# Designing a nanobody against Sigma-70 region 4

The starting design is a 118-residue nanobody (VHH) that sits against a largely helical part of its target, region 4 of Sigma-70 from Paludibacter jiangxiensis. All structures and outcomes here come from computer prediction, not from measurement.

Target sequence: MLQKHPKAMETTKRKSKKKAVIQRNTYTADQRAKARRYYLMGLNLQEISILLDNAPVRTIEKWQIKEQWAALREIEPIKARALSLQAAGKSYTEIAETLSINRTTVWRYLKQAKSTDKM

Starting nanobody: EVQLVESGGGLVQPGGSLRLSCAASDYSVIIDLAGWYRQAPGKGREFVAAISSSGNTFYADSVKGRFTISRDNSKNTVYLQMNSLRAEDTAVYYCAAAIEGYPDGVYWGQGTQVTVSS

Structure prediction before any mutation:
Amino acid sequence: MLQKHPKAMETTKRKSKKKAVIQRNTYTADQRAKARRYYLMGLNLQEISILLDNAPVRTIEKWQIKEQWAALREIEPIKARALSLQAAGKSYTEIAETLSINRTTVWRYLKQAKSTDKM
Amino acid sequence: EVQLVESGGGLVQPGGSLRLSCAASDYSVIIDLAGWYRQAPGKGREFVAAISSSGNTFYADSVKGRFTISRDNSKNTVYLQMNSLRAEDTAVYYCAAAIEGYPDGVYWGQGTQVTVSS
């Protein structure tokens, strides 16, 4: 794995490679965000592939691992419910009782949910 | 802010049927994917079914053949027809949606109780 001098060879082929399946291998941030939301809603990678016009499952899997969607999916619905209950005026204690989690977890979920709203 | 409101839960005998509805509070949003989930006491949340804007449907193996998801885009409402209900279907049922223009999250309803008991 030597850092060869990537000099002349690399500079001679800058923009000519677009030959075949460029449209099929180019995914926008919006498409990745769609895939992420489908995953958070419980779809498997094959189902997500179908909804992304047969995007390769391997590509979706790379996104899922890199962005840790599995961990997000574990807590996403509970966080969303905690936010909804808070908006309805429920106290942290009431939210904790309703969701069957402790108050510290409620506080953490509400803080995490707010920090992702702007992203 | 968009809210999802579930309705149609209740008490039913084994073998019975219920139809759940989930309506978005803002009729102008476009629901990209909608789904139903359930959580029994002391257990984790379980995926039940989902339907895309193009009409693709997906079901958990435990409900295939018994439950049918559908949507009415003119009312921004998603339905879950539950037939041949069993005691194991007892849970709080939640709807959820991914909404176009809201890329960062999934919207969840408050839940509606379904109890299957004689």

Residues are numbered sequentially along each chain, not by an antibody scheme.

In CDR1, binder D32 hydrogen-bonds to target Y38, and L33 lies against target Y38, M41 and L43. Framework Y37 hydrogen-bonds to the backbone of target M41, while F47 covers target G42 and L43. In CDR2, S52, N56 and F58 gather around target L51, with F58 also reaching L43 and E47. In CDR3, A98 rests on target R37, the backbones of I99 and Y102 hydrogen-bond to that arginine, and V106 meets target M41.

## Step 1: A98D

Is the A98D variant predicted to bind more tightly than the starting design?

Result: Yes, more tightly.

In CDR3, the aspartate keeps alanine's contact with target R37 and adds a salt bridge, a likely source of the gain. The pose shifts: binder I99 and Y102 lose their bonds to R37, while framework Q39 bonds to target R81 and R45 to the target L40 backbone. A98D is carried forward.

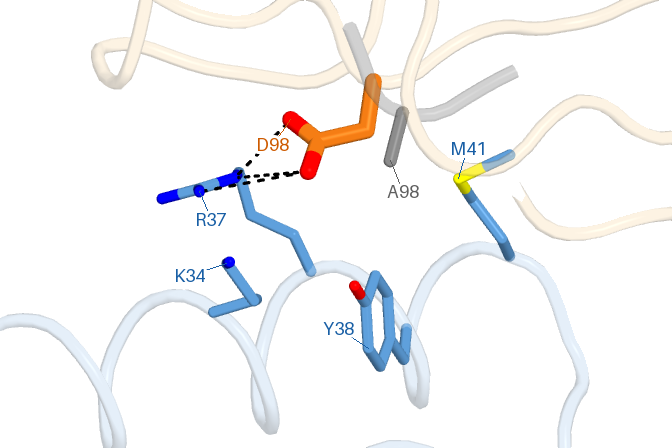
A98D near target K34, R37, Y38 and M41, with the old side chain gray, the new one orange and target residues blue. Only one of the repeated predictions is pictured each time, with dashes for its possible hydrogen bonds; only those that persist from model to model count as bonds in the text.

## Step 2: N56H + D98A

Is N56H + D98A a predicted upgrade on the best design so far?

Result: No, a downgrade.

In CDR2, H56 touches target I50 as well as L51. Alanine at 98 gives up the salt bridge to target R37, the pose shifts, and the new framework hydrogen bonds disappear. The missing charge is a plausible cause, though the two changes are not separated. Neither is kept.

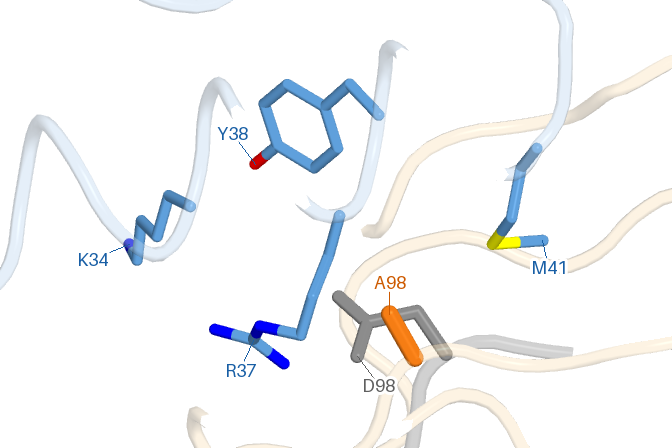
D98A beside target K34, R37, Y38 and M41.

## Step 3: D104R + Y107T

Is the D104R + Y107T variant expected to bind less well than the best design so far?

Result: No, it is expected to bind better.

CDR3 position 104 has no stable target contact before or after, and T107 only grazes target S84, where tyrosine had no steady partner. Elsewhere, an unfavorable approach of binder R45 to target R73 disappears, as does a backbone bond from binder P103 to target R37. These contacts do not clearly explain the gain. Both changes are carried forward.

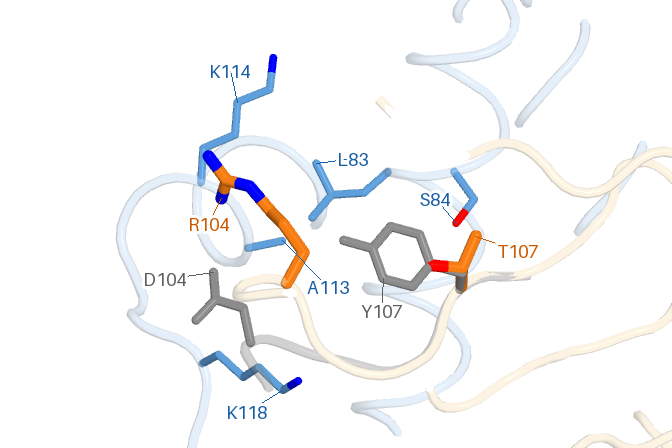
D104R + Y107T, with the old binder laid onto the new pose, near target L83, S84, A113, K114 and K118.

## Step 4: V106W

Does V106W give tighter predicted binding than the best design so far?

Result: No, weaker.

Valine at this CDR3 position touches target R37 and M41. The much larger tryptophan also reaches L40, P77 and A80, but binder R45 loses its hydrogen bond to the target L40 backbone. The broader contact may not repay that loss. The change is set aside.

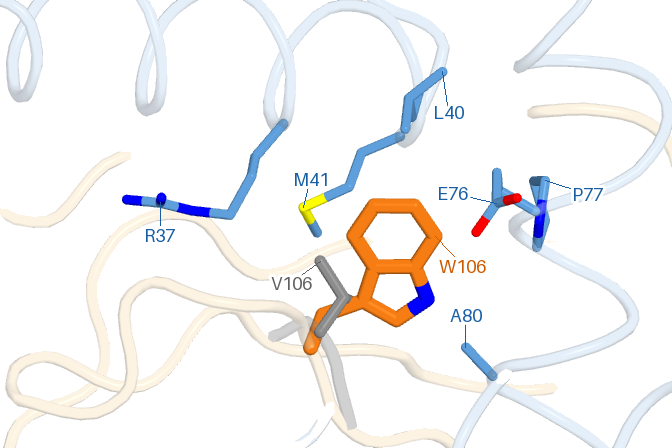
V106W among target R37, L40, M41, E76, P77 and A80.

## Step 5: D32N + V106W

Is D32N + V106W an upgrade in the prediction?

Result: Yes, an upgrade.

In CDR1, N32 loses aspartate's hydrogen bond to target Y38 and only brushes K34 and Y38. W106 spreads across target R37, L40, M41 and A80. Binder E100 gains a salt bridge to target K34, and D98 settles against Y38. Target R81 trades its bonds with binder Q39 and Y94 for one with the G109 backbone, and the bond from binder R45 to target L40 is again lost.

Only D32N separates this variant from step 4, so it helps when W106 is present, perhaps by letting neighboring residues rearrange. Both changes are carried forward.

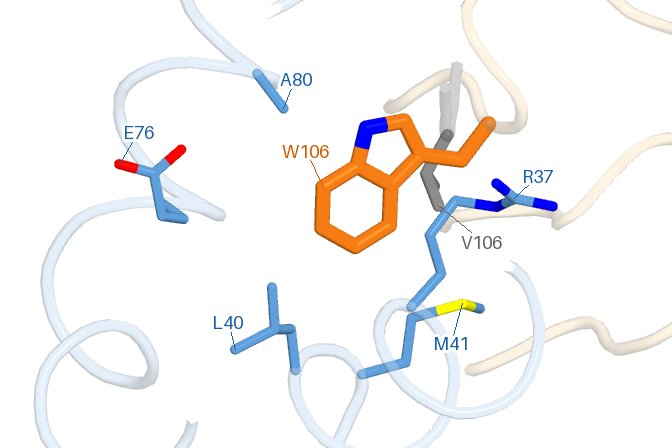
V106W against target R37, L40, M41, E76 and A80.

## Step 6: W106Y

Is the W106Y variant predicted to bind less well than the best design so far?

Result: Yes, far less well.

Tyrosine touches the same target residues as tryptophan: R37, L40, M41 and A80. However, the salt bridge from binder E100 to target K34 goes, and target R81 returns from binder G109 to Q39 and Y94. The larger ring may be needed to hold the surrounding arrangement. W106 stays.

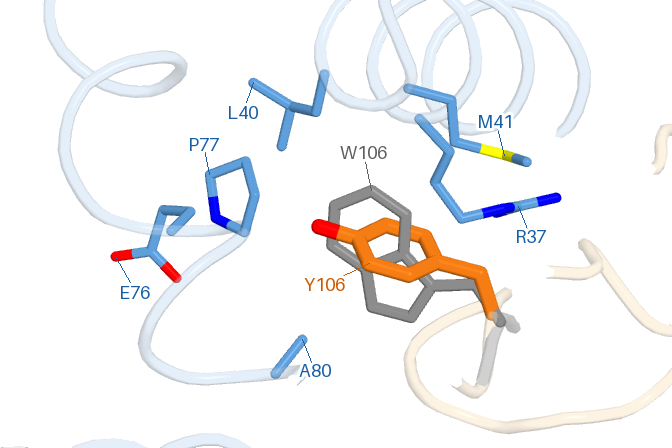
W106Y among target R37, L40, M41, E76, P77 and A80.

## Step 7: R104Y + G105D

Should R104Y + G105D tighten binding, according to the prediction?

Result: No, it weakens it greatly.

In the best design so far, R104 now lies on target L83 and forms a salt bridge with D117. Tyrosine loses both contacts. Its CDR3 neighbor 105 goes from grazing target R37 to grazing K118, and binder E100 parts from target K34. Losing arginine's charge or glycine's flexibility could each contribute. Neither change is kept.

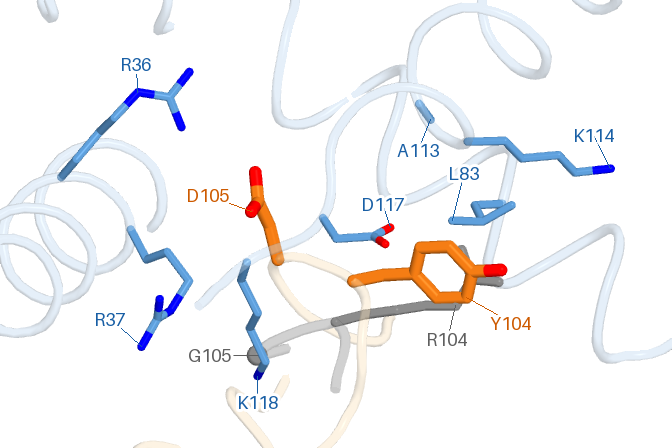
R104Y + G105D near target R36, R37, L83, A113, K114, D117 and K118.

## Step 8: A96L + D98W

Is A96L + D98W a computed upgrade?

Result: No, a large downgrade.

The variant has no reliable pose, so its contacts cannot be read. Beforehand, A96 at the base of CDR3 lightly touches target M41, and D98 pairs with target R37. The changes add bulk at both positions and remove that charge pair, either of which might disrupt the fit. Both are dropped.

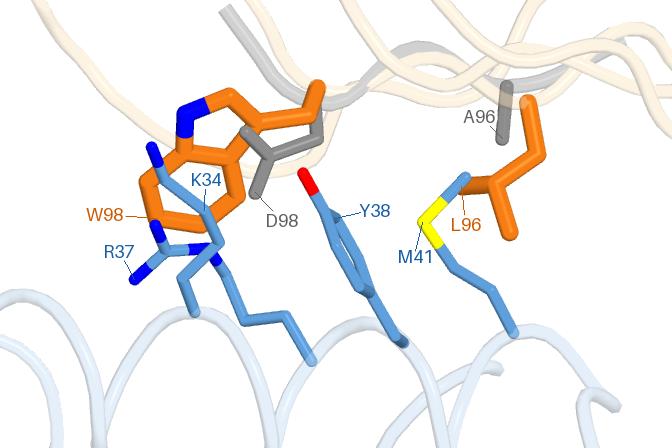
A96L + D98W, with the variant laid onto the earlier design's pose, near target K34, R37, Y38 and M41.

## Step 9: D98E

Is the D98E variant expected to bind less well than the best design so far?

Result: No, about as well.

Glutamate preserves the salt bridge to target R37 and the contact with Y38. Its longer chain also packs against R37 and M41, while binder N56 loses touch with target L51. Charge appears to matter more here than exact length. D98 stays.

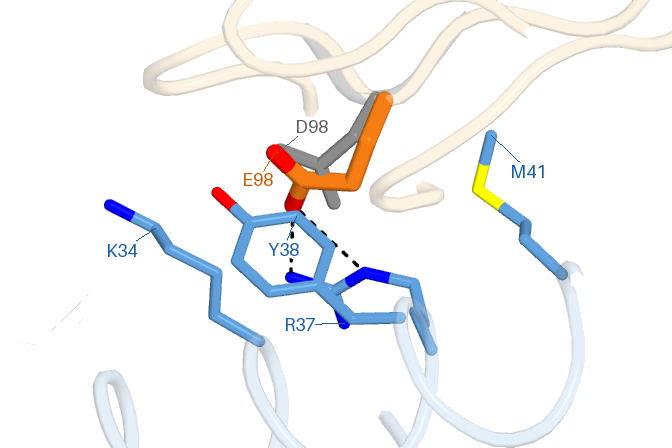
D98E beside target K34, R37, Y38 and M41.

## Step 10: T107I

Is the T107I variant modelled as binding more tightly than the best design so far?

Result: No, far less tightly.

T107 by now hydrogen-bonds to target S84. Isoleucine is similarly branched but has no hydroxyl, and it makes only slight contact with the serine. Binder R45 also loses a bond to the target R73 backbone, and W108 leaves target P77. This spot seems to suit a small polar side chain. T107 stays.

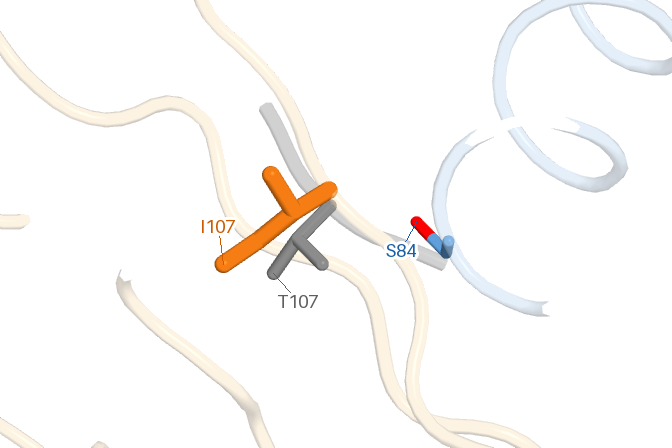
T107I next to target S84.

## Step 11: N56I + W106E

Does the prediction make N56I + W106E an upgrade?

Result: No, a downgrade.

Position 56 moves from target L51 to I50. E106 retains only M41 of tryptophan's partners, and binder G109 and Q110 lose their backbone bonds to target R81. Glutamate is probably a poor cover for this largely nonpolar patch, although N56I may share the cost. Neither is kept.

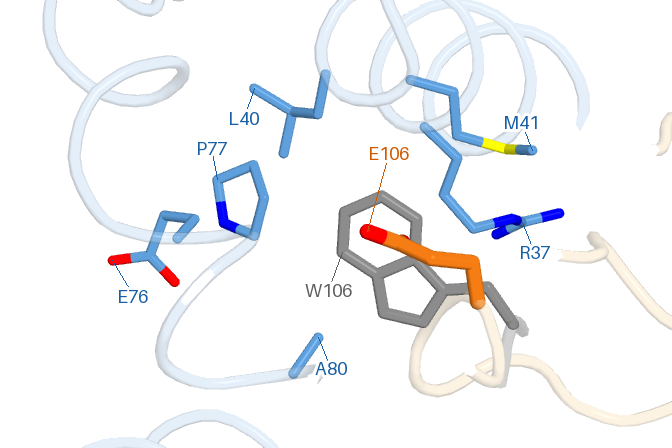
W106E among target R37, L40, M41, E76, P77 and A80.

## Step 12: F58Y + W106T

Is the F58Y + W106T variant predicted to bind less well than the best design so far?

Result: Yes, much less well.

In CDR2, Y58 keeps phenylalanine's contacts with target L43, E47 and L51, though binder S52 and N56 slip off L51. The small T106 reaches only target M41. Lost coverage there would fit the other replacements of W106, but neither change is isolated. Both are dropped.

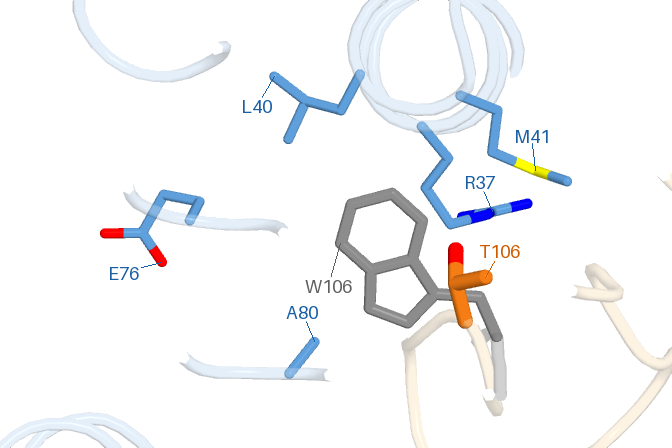
W106T near target R37, L40, M41, E76 and A80.

## Step 13: G35Q + E100D

Does G35Q + E100D strengthen predicted binding?

Result: No, it weakens it sharply.

No dependable pose emerges. In the best design so far, G35 at the end of CDR1 sits just within reach of target M41, and E100 in CDR3 pairs with target K34. Glutamine might crowd the methionine, or the shorter aspartate might miss the lysine. Neither change is kept.

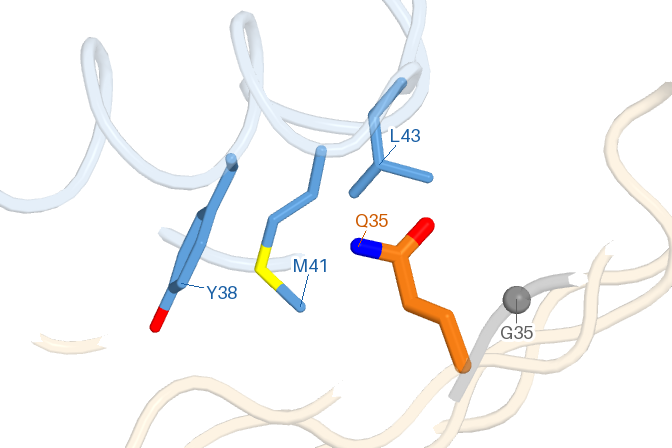
G35Q near target Y38, M41 and L43.

## Step 14: R104D

Is R104D a predicted upgrade?

Result: No, a steep downgrade.

Restoring the original aspartate removes the contact with target L83 and replaces the salt bridge to D117 with two negative charges close together. Binder G109 and Q110 also lose their bonds to target R81. This single change supports the inference that position 104 benefits from a long, positive side chain. R104 stays.

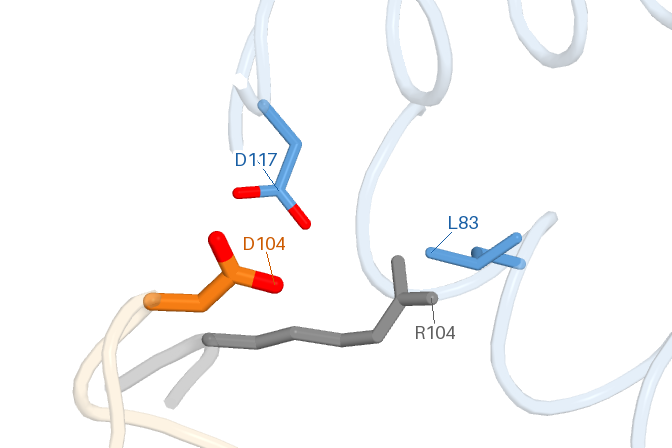
R104D beside target L83 and D117.

## Step 15: D98L + E100Q

Is the D98L + E100Q variant expected to bind less well than the best design so far?

Result: Yes, far less well.

The changes remove the CDR3 charges that pair with target R37 and K34, and the prediction finds no trustworthy pose. This basic patch probably needs acidic partners, though each change's share is unknown. Both are dropped.

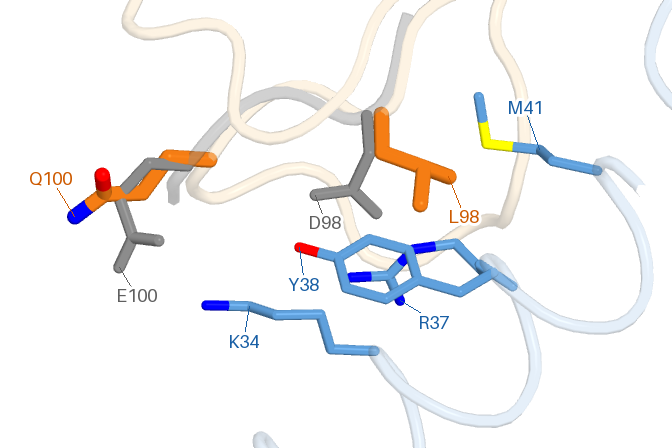
D98L + E100Q, with the variant laid onto the earlier design's pose, near target K34, R37, Y38 and M41.

## Step 16: A96L

Is the A96L variant predicted to bind more tightly than the best design so far?

Result: No, much less tightly.

Leucine presses against target M41, which alanine only skims. Binder L33 gains contact with target L51, but S52 and N56 lose theirs, and G109 loses its bond to target R81. The added bulk appears to displace contacts elsewhere, and it may also have contributed in step 8. A96 stays.

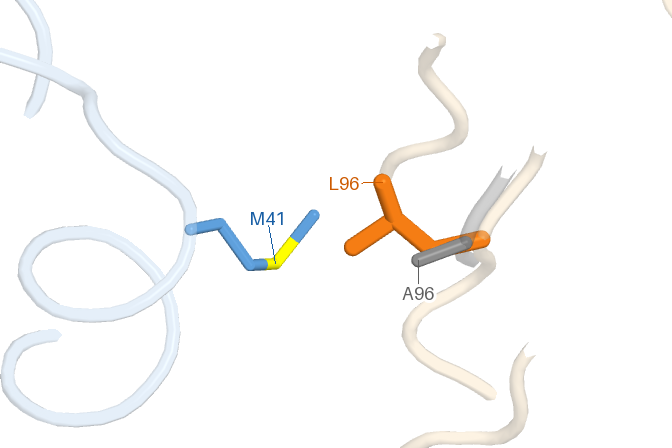
A96L next to target M41.

## The final design

The best design overall comes from step 5 and carries D32N + A98D + D104R + V106W + Y107T. Its interface is confidently modelled, and it is predicted to bind far better than the starting design.

Final nanobody: EVQLVESGGGLVQPGGSLRLSCAASDYSVIINLAGWYRQAPGKGREFVAAISSSGNTFYADSVKGRFTISRDNSKNTVYLQMNSLRAEDTAVYYCAADIEGYPRGWTWGQGTQVTVSS

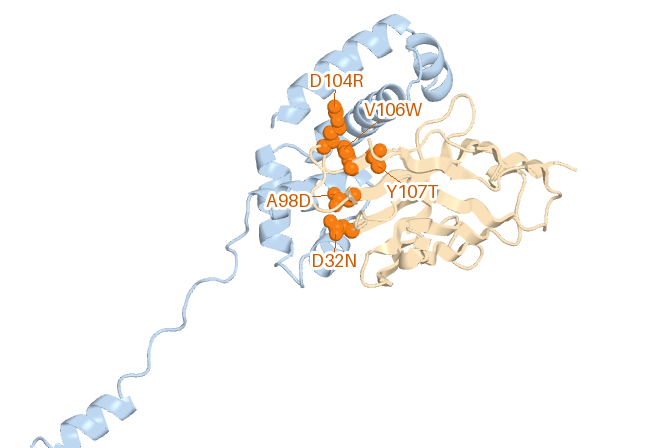
The whole final complex, with the target pale blue, the binder pale orange and the side chains that differ from the start as orange spheres.

## What this target wants from a binder

The predictions favor matched charges in CDR3: aspartate or glutamate at 98 facing target R37, and arginine at 104 facing target L83 and D117. Binder E100 also pairs with target K34, though it is never changed alone.

They favor tryptophan at 106 across target R37, L40, M41 and A80, provided N32 accompanies it, and threonine at 107 to hydrogen-bond with target S84.

Around these positions, binder L33, Y37, F47 and F58 cover the target surface around M41, L43 and L51. The framework from W108 to Q110 meets the target helix bearing R81 and S84, partly through backbone hydrogen bonds.

The predictions argue against leucine at 96, a negative charge at 104, smaller replacements for W106 and a hydrophobic replacement for T107. Paired changes also caution against removing the acid at 98 or enlarging G35. Extra contact at one position is not enough when the surrounding interface loses its fit.